# An antibody Fv against cytochrome c oxidase assembly factor 6

## The starting interface

The starting design is a 220-residue antibody Fv that sits across the helices and N-terminal segment of cytochrome c oxidase assembly factor 6 from Saccharomycetales. All structures and outcomes here are computed predictions, unverified by measurement.

Target sequence: MGLFSKEKSPEAPNRSKREKCWESRDIYFKCLDRIDVVNPLDKNVQDKISKNCSKEDAQFQKDCVASWVKYFKEKRPFDIKKEKILREAAEQQANAKIEK

Starting design: VH: EVQLQESGPSLVKPSQTLSLTCSVTGDSVTRRIWSWIRKFPGNKLEYMGYIYPDGDAEYHPSLKSRISITRDTSKNQYYLQLNSVTTEDTATYYCASDDGTVWGAGTTVTVSS VL: DIVLTQSPATLSVTPGDSVSLSCRASQSVKRDLHWYQQKSHESPRLLIKYAVIKESGIPSRFSGSGSGTDFTLSINSVETEDFGMYFCQQSREWPSTFGGGTKLEIK

Predicted complex (target, then binder):
Amino acid sequence: MGLFSKEKSPEAPNRSKREKCWESRDIYFKCLDRIDVVNPLDKNVQDKISKNCSKEDAQFQKDCVASWVKYFKEKRPFDIKKEKILREAAEQQANAKIEK
Amino acid sequence: EVQLQESGPSLVKPSQTLSLTCSVTGDSVTRRIWSWIRKFPGNKLEYMGYIYPDGDAEYHPSLKSRISITRDTSKNQYYLQLNSVTTEDTATYYCASDDGTVWGAGTTVTVSS
Amino acid sequence: DIVLTQSPATLSVTPGDSVSLSCRASQSVKRDLHWYQQKSHESPRLLIKYAVIKESGIPSRFSGSGSGTDFTLSINSVETEDFGMYFCQQSREWPSTFGGGTKLEIK
């Protein structure tokens, strides 16, 4: 999701379709994590994805409309960078407390 | 490169419907989550809602009974409709990308009799 | 809804001064706290996302810190173009909410 948005409440329309789409996304992205692929739209990794994560990619594309698939694939490199920066910031804060 | 521009009336009478258009250039309206935010007199900002890449929308709970956010992919636009307005809806209305990186210039709407 | 309280409401400074703007959340937002600048007659400009990540193109004199409920935007050596309004925004819980703003003005 973006900076402003949050997942809808359980009773919102289309929640079950989005939950299935987002679950299949997570399975596919976990596969990409295992093969160290950050940007699934990079031309240089397409063979690697096809060999190792083709079933997960196919299920993701089946469960999500094309606009969601494109959105999530484009967002993944940013999300990985964000999590790395925040993890490093938390480690620095914890280390400073220990040294006191 | 991505640009947003709001358009619509600057004056709306109480009880009427406020309708605004956001025109998107440099990106597809289906490639991002797009938002409507308003700024009241006195510099108070309110996040009104957003529209997903699949066309589904989320709304601020206080507005849910009278707000609609929709889109037209062939025109590359998304819309705000706010029903039954009162003078308390007087504000500057912005369209924005949901990651906060792109904003329209804003359009001031006055609700007055 | 999560209330964000910004202080001070107005901060009067001379160019070259260093300042800190405060944003306090009514409950933990972890690091889901973002800072915007809005100058007169302009739209908001994202400065800092996720409490500490500077947006591309934002000058190095801007920095953010904090987590949980207490957050700070720091401007090291204020420049004349920095005067205007500053807002914090949380994206931890829907609805996303904004602080009331801090006006940074020339002394």

Binder residues carry H: for the heavy chain or L: for the light chain, and target residues have no prefix. Numbering runs sequentially along each chain rather than following an antibody scheme.

In CDR-H2, H:P53 rests against target S67, W68 and Y71, with a backbone hydrogen bond to S67. H:Y52 and H:D54 also meet W68, and H:D56 pairs with R18. From CDR-H1, H:I33 touches Y71 and H:R31 pairs with E74. The light chain lays L:Y50 and L:I53 along the helix bearing K82, I85 and L86. At the target's N-terminus, H:D98 and L:S91 hydrogen-bond to the backbone around L3 and F4.

## CDR-L3, CDR-H2 and neighbouring loops

The first variant carries L:W94F, which is predicted to make the Fv bind better. This CDR-L3 tryptophan only grazes target F4, and the phenylalanine only grazes K6. The smaller ring may be easier to accommodate, but such faint contacts do not explain the gain. The variant becomes the running best.

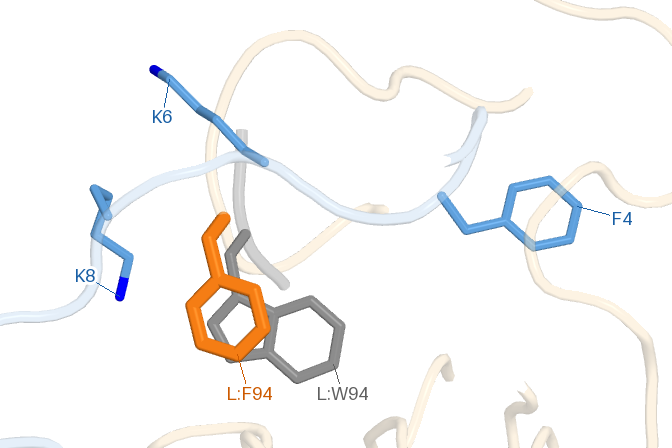
L:W94F near target F4, K6 and K8, with the old side chain gray, the new one orange and target residues blue. The close-ups each come from a single predicted structure, whose polar contacts are dashed; the description keeps to bonds found in a majority of the models.

Swap in H:P53L and the Fv ends up a weaker predicted binder, so proline stays. Leucine still lies against target S67, W68 and Y71, but the backbone hydrogen bond to S67 disappears, as does the packing of H:I33 on Y71 and H:D54 on W68. New contacts with W22, R18 and N14 apparently fail to compensate. Proline's rigid ring probably holds CDR-H2 in a shape that suits this helix.

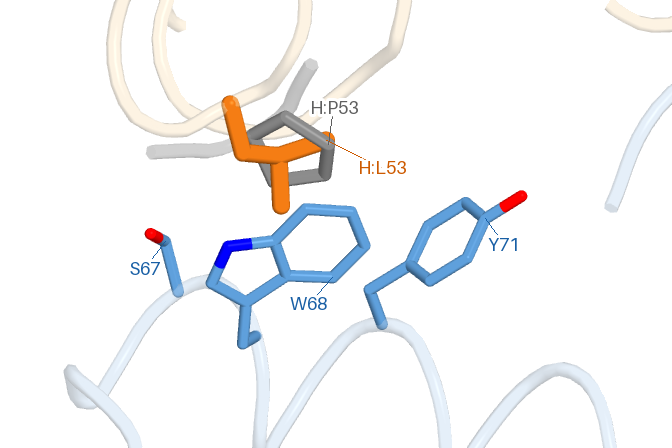
H:P53L beside target S67, W68 and Y71.

Together, H:R31P, H:Y50I, L:I53V and L:F94Y render predicted binding far weaker, and they are dropped. The variant cannot be placed reliably on the target, so only the old contacts offer clues. Proline removes the charge that pairs with E74, and valine shortens a side chain lying on K82, I85 and L86. The other positions hardly reach the target, but no single substitution can be blamed.

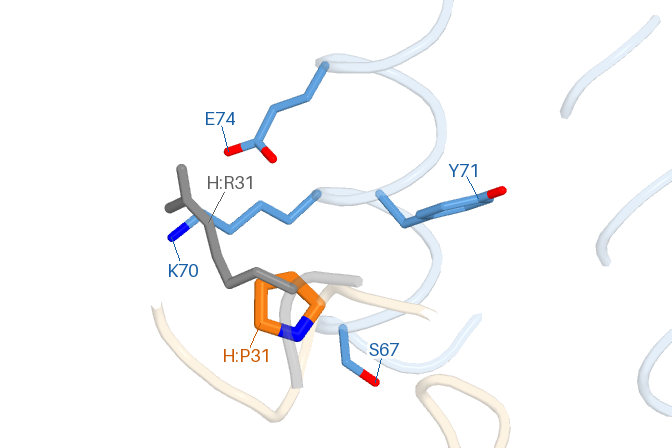
The H:R31P site with target S67, K70, Y71 and E74.

The prediction for H:Y50L with L:S91Y is much worse binding, and the pair is set aside. In the running best, H:Y50 skims target S5 and K6, while the small L:S91 sits against target L3. A tyrosine there could crowd the N-terminal segment, although the variant yields no dependable structure in which to check this.

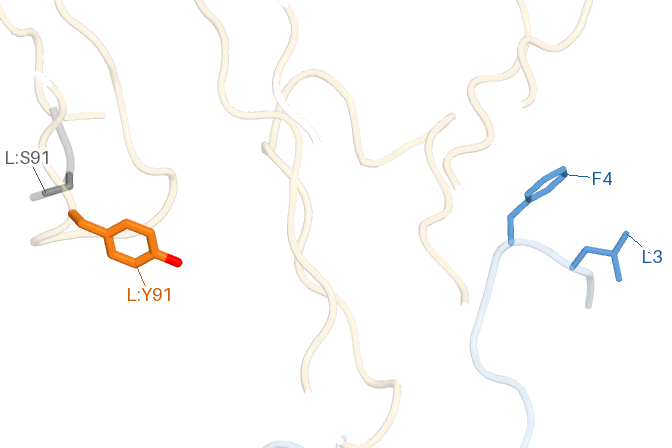
The L:S91Y site with target L3 and F4.

With H:G100L and L:R92L swapped in, the Fv comes out a far weaker binder in the model, and neither is kept. These CDR-H3 and CDR-L3 positions make no lasting target contact before or after. Even so, the binder shifts, and L:R31 gains contact with L86. Losing a flexible glycine might distort CDR-H3, but the contacts leave the loss unexplained.

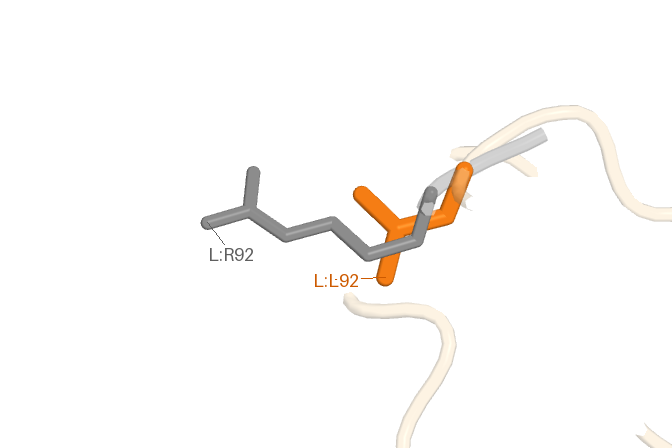
L:R92L, with no target residue near enough to draw.

The combination of H:I33W, H:D56T, H:D99Y and L:Y50W leaves the binder with far lower expected affinity and is discarded. No clear binding geometry emerges. Threonine gives up the charge that H:D56 offers target R18. Large rings also arrive where H:I33 meets Y71, H:D99 brushes target L3 and L:Y50 lies on K82 and L86, so crowding is plausible too.

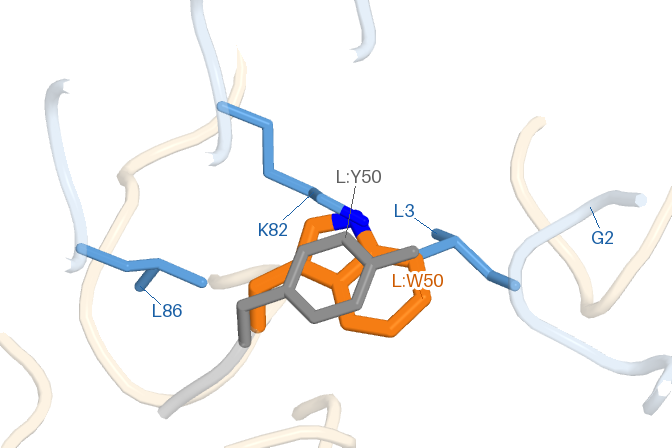
L:Y50W, with the variant laid onto the earlier design's pose, near target G2, L3, K82 and L86.

## The light-chain loops and CDR-H3

L:R31Y with L:R92E is computed to make the Fv bind better, and this variant becomes the running best. In CDR-L1, tyrosine keeps the arginine's hydrogen bond to target Q93 and adds packing against L86 and A90, a nonpolar surface suited to a ring. In CDR-L3, glutamate replaces an unengaged arginine and forms a salt bridge with K6. Elsewhere, L:D32 also pairs with K6, L:L46 meets target L3 and L:S67 hydrogen-bonds to Q93. Either substitution, or both, could account for the gain.

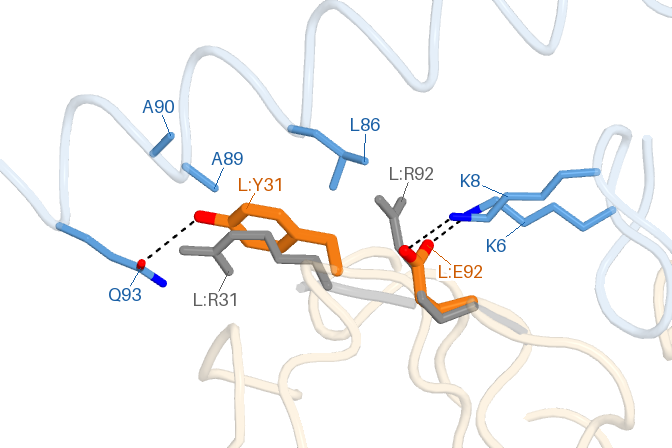
L:R31Y and L:R92E with target K6, K8, L86, A89, A90 and Q93.

Swap in L:I53M and predicted binding stays about level with the running best. Methionine preserves this CDR-L2 position's contacts with target K82 and I85 and extends to F78. The extra reach brings no clear benefit, perhaps because a flexible side chain costs more to immobilize. The running best is unchanged.

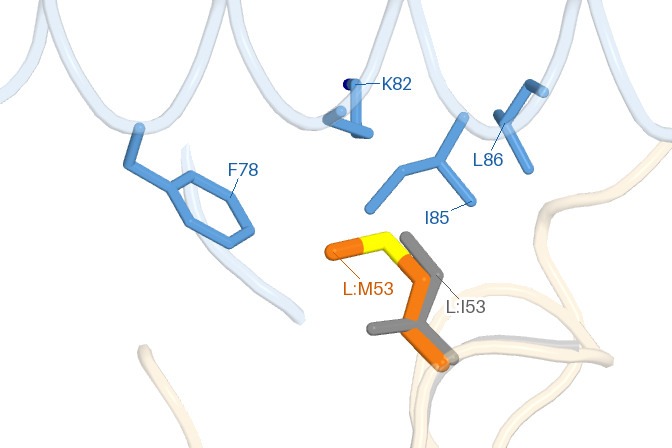
L:I53M along target F78, K82, I85 and L86.

H:D98P renders the Fv a poorer predicted binder and is not kept. The CDR-H3 aspartate lies against target G2, F4 and S5 and hydrogen-bonds to them, while its main chain bonds to those of L3 and F4. Proline holds none of these contacts, presumably because it lacks both the carboxylate and a backbone NH and restricts the loop. Farther away, L:I53 loses K82 and L:S67 loses Q93, though L:V52 gains A89.

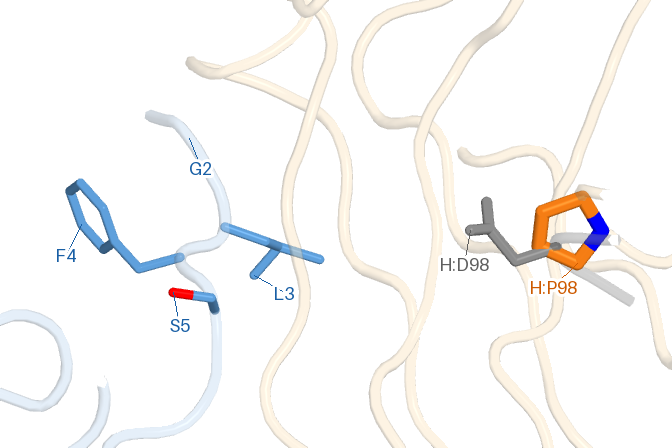
H:D98P beside target G2, L3, F4 and S5.

## CDR-H2 and the loops around the target's N-terminus

For H:V29I, H:Y50L, H:Y52L and L:I53M together, the prediction is better binding, and all four enter the running best. H:Y52 lies on target R18 and W68, whereas its leucine replacement touches F4 and W68, a more uniformly hydrophobic setting. H:L50 gives up the tyrosine's contact with S5, position H:29 has no stable target contact either way, and L:M53 again reaches F78.

The binder also repositions, and H:D98 loses its packing on F4 and its main-chain bonds to target L3 and F4, so those particular contacts appear dispensable. Since L:I53M alone is neutral, the gain probably involves the heavy-chain substitutions, whose shares cannot be separated.

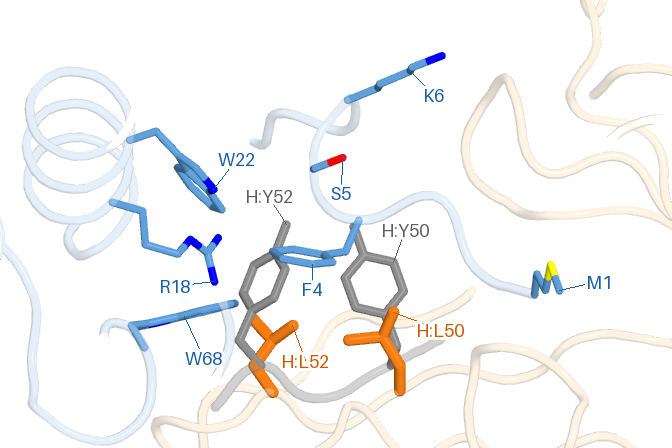
H:Y52L and H:Y50L with target M1, F4, S5, K6, R18, W22 and W68.

Put in L:D32N and L:E92R and the Fv is expected to bind much like the running best, so neither is adopted. Position L:32 makes no persistent contact in either form. Arginine at L:92 loses the K6 salt bridge and approaches the like-charged K8. Meanwhile L:E93 pairs with K8, H:E58 meets P10 and H:D98 bonds to the M1 backbone. These gains may offset the loss, and the K6 pairing looks replaceable.

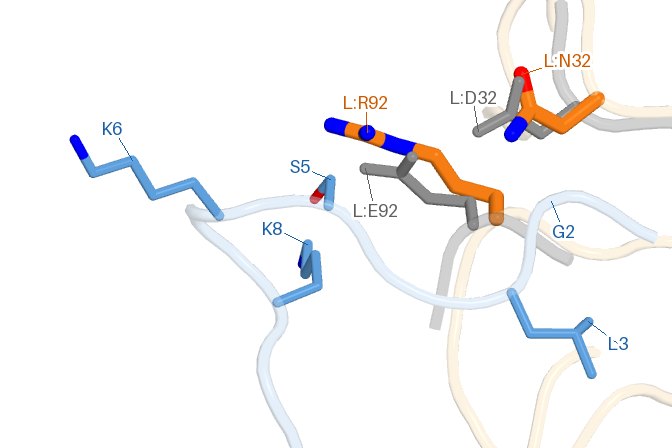
L:E92R and L:D32N near target G2, L3, S5, K6 and K8.

H:R32F, H:E58D, H:D98I and L:F94R jointly render modelled binding far weaker and are rejected. The Fv's position on the target becomes uncertain. Shortening H:E58 could break its salt bridge with R18, and isoleucine removes the polar side chain of H:D98 beside M1. H:R32 and L:F94 have little or no target contact beforehand, though changing them could alter loop shape.

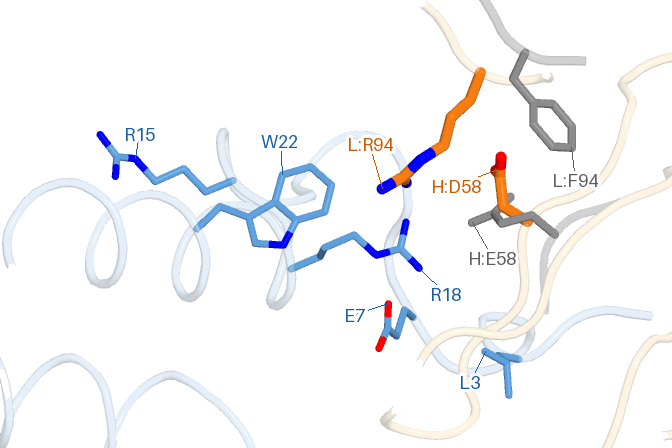
The H:E58D and L:F94R sites with target L3, E7, R15, R18 and W22.

H:P53A with L:H34R is predicted to make the Fv bind far worse, and the running best stands. The model finds no trustworthy arrangement for the complex. Losing the proline against S67, W68 and Y71 may hurt, as it does in H:P53L. However, L:H34R also puts a long, charged side chain where histidine just brushes M1, so the cause remains open.

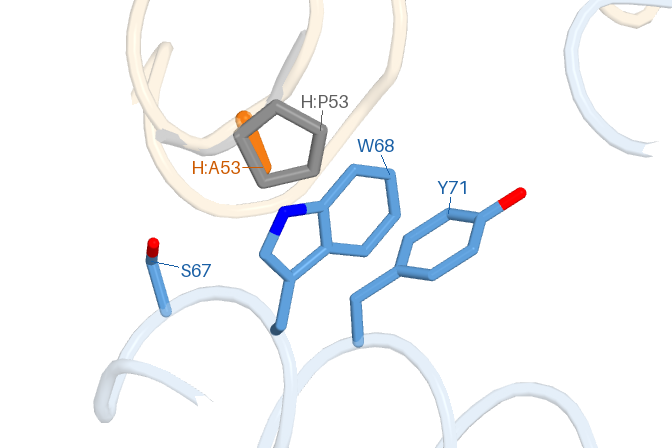
H:P53A, with the variant laid onto the earlier design's pose, beside target S67, W68 and Y71.

Bring in H:A57T, L:Y31R, L:E92R and L:F94W and the result is a much weaker predicted binder, which is dropped. Its placement is unresolved. The light-chain substitutions restore starting residues, removing the ring on target L86 and the acid facing K6. The loss fits the earlier gains from the reverse substitutions, although H:A57T, at a site with no regular target contact, may contribute.

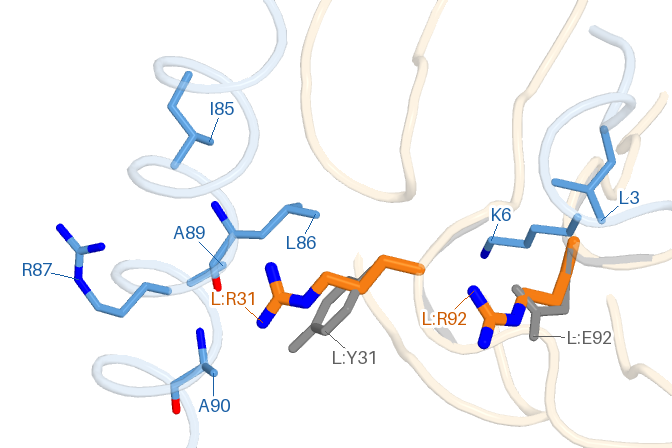
L:Y31R and L:E92R, with the variant laid onto the earlier design's pose, near target L3, K6, I85, L86, R87, A89 and A90.

## CDR-L2 and the edges of the interface

L:Y50W alone renders predicted binding far weaker, so tyrosine stays. The tyrosine lies against target F78, K82 and L86. Tryptophan keeps K82 and L86 but loses F78, and the nearby L:M53 loses F78 as well. The larger ring seems to spoil the fit of CDR-L2 along this helix, which may also bear on the earlier combination containing it.

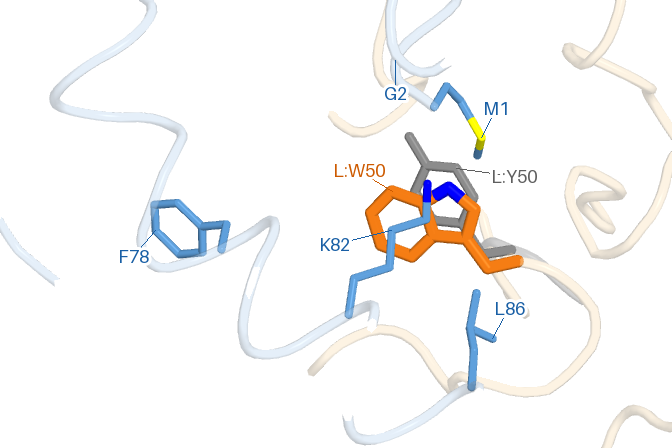
L:Y50W with target M1, G2, F78, K82 and L86.

L:E93R is computed to make little difference to binding and is not carried forward. The CDR-L3 glutamate has no consistent target partner, while arginine forms a salt bridge with E7. Such a pair may barely repay the cost of shedding water and ordering long side chains.

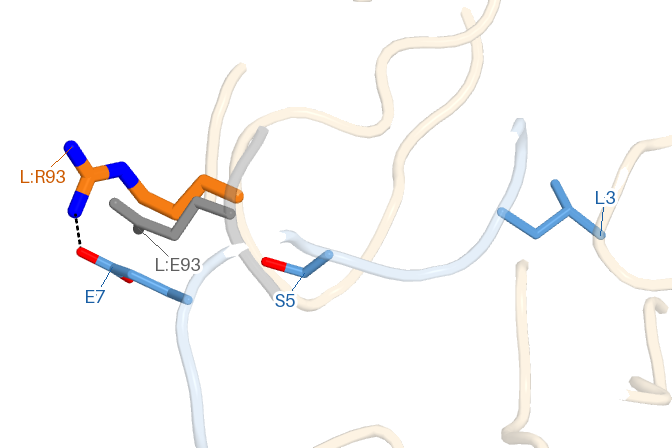
L:E93R near target L3, S5 and E7.

Swap in H:R31M and the binder ends up with about the same expected affinity, so arginine remains. The CDR-H1 arginine pairs with target E74 but also sits against the positive K70. Methionine touches both without a charge, so losing the attraction and the repulsion may roughly cancel. New contacts from H:Y47 and H:D98 to target L3 bring no evident net gain.

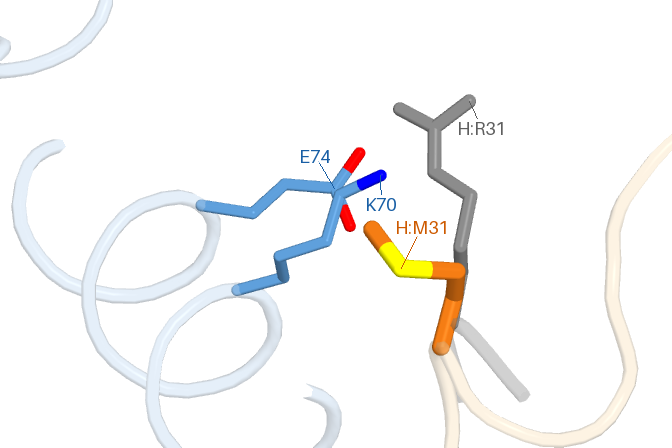
H:R31M beside target K70 and E74.

H:T101S renders predicted binding neither appreciably stronger nor weaker, and it is left out. Neither residue at this CDR-H3 position stays in touch with the target, so the lost methyl group appears to matter little.

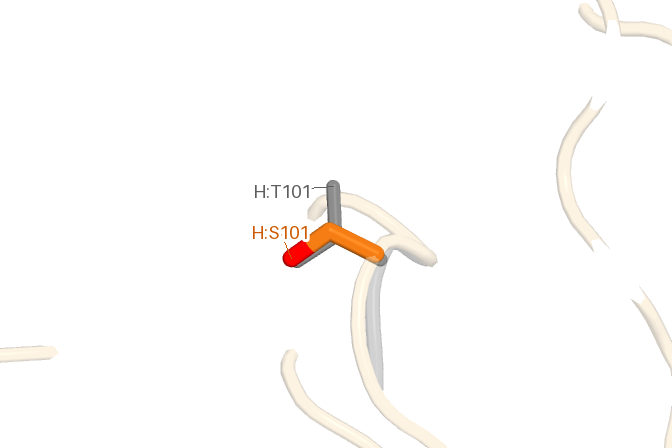
H:T101S, with no target residue near enough to draw.

## The whole interface

The overall best design carries H:V29I, H:Y50L, H:Y52L, L:R31Y, L:I53M, L:R92E and L:W94F. It is predicted to bind far better than the start, and its interface is modelled with confidence.

Final design: VH: EVQLQESGPSLVKPSQTLSLTCSVTGDSITRRIWSWIRKFPGNKLEYMGLILPDGDAEYHPSLKSRISITRDTSKNQYYLQLNSVTTEDTATYYCASDDGTVWGAGTTVTVSS VL: DIVLTQSPATLSVTPGDSVSLSCRASQSVKYDLHWYQQKSHESPRLLIKYAVMKESGIPSRFSGSGSGTDFTLSINSVETEDFGMYFCQQSEEFPSTFGGGTKLEIK

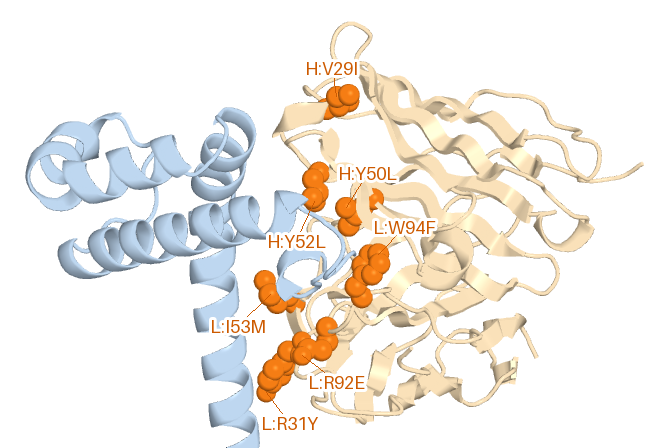
The final complex, with the target pale blue, the binder pale orange and side chains that differ from the start as orange spheres.

## What this target wants from a binder

The predictions favor a close fit on two helical patches. Against target S67, W68 and Y71, they favor proline at H:53, with the aliphatic H:I33 and H:L52 linking this patch to F4 in the best design. Beside them, H:D54 hydrogen-bonds to W68, and the acids H:D56 and H:E58 pair with R18. Along F78, K82, I85 and L86, they favor tyrosine at L:50 and accept isoleucine or methionine at L:53. Tyrosine at L:31 also covers L86, though its predicted gain is seen only together with L:R92E.

Near the target's N-terminus, the predictions favor phenylalanine over tryptophan at L:94 and aspartate over proline at H:98. In the best design, H:D98, L:Q89 and the small L:S91 gather around M1. Charges at H:31, L:92 and L:93 look more negotiable, and an added salt bridge does not guarantee better predicted binding.

The clearest substitutions to avoid are L:Y50W, H:P53L and H:D98P, each of which weakens predicted binding alone. Extra bulk at H:33, H:99, H:100, L:34 or L:91 is also suspect, but that evidence comes only from combined substitutions.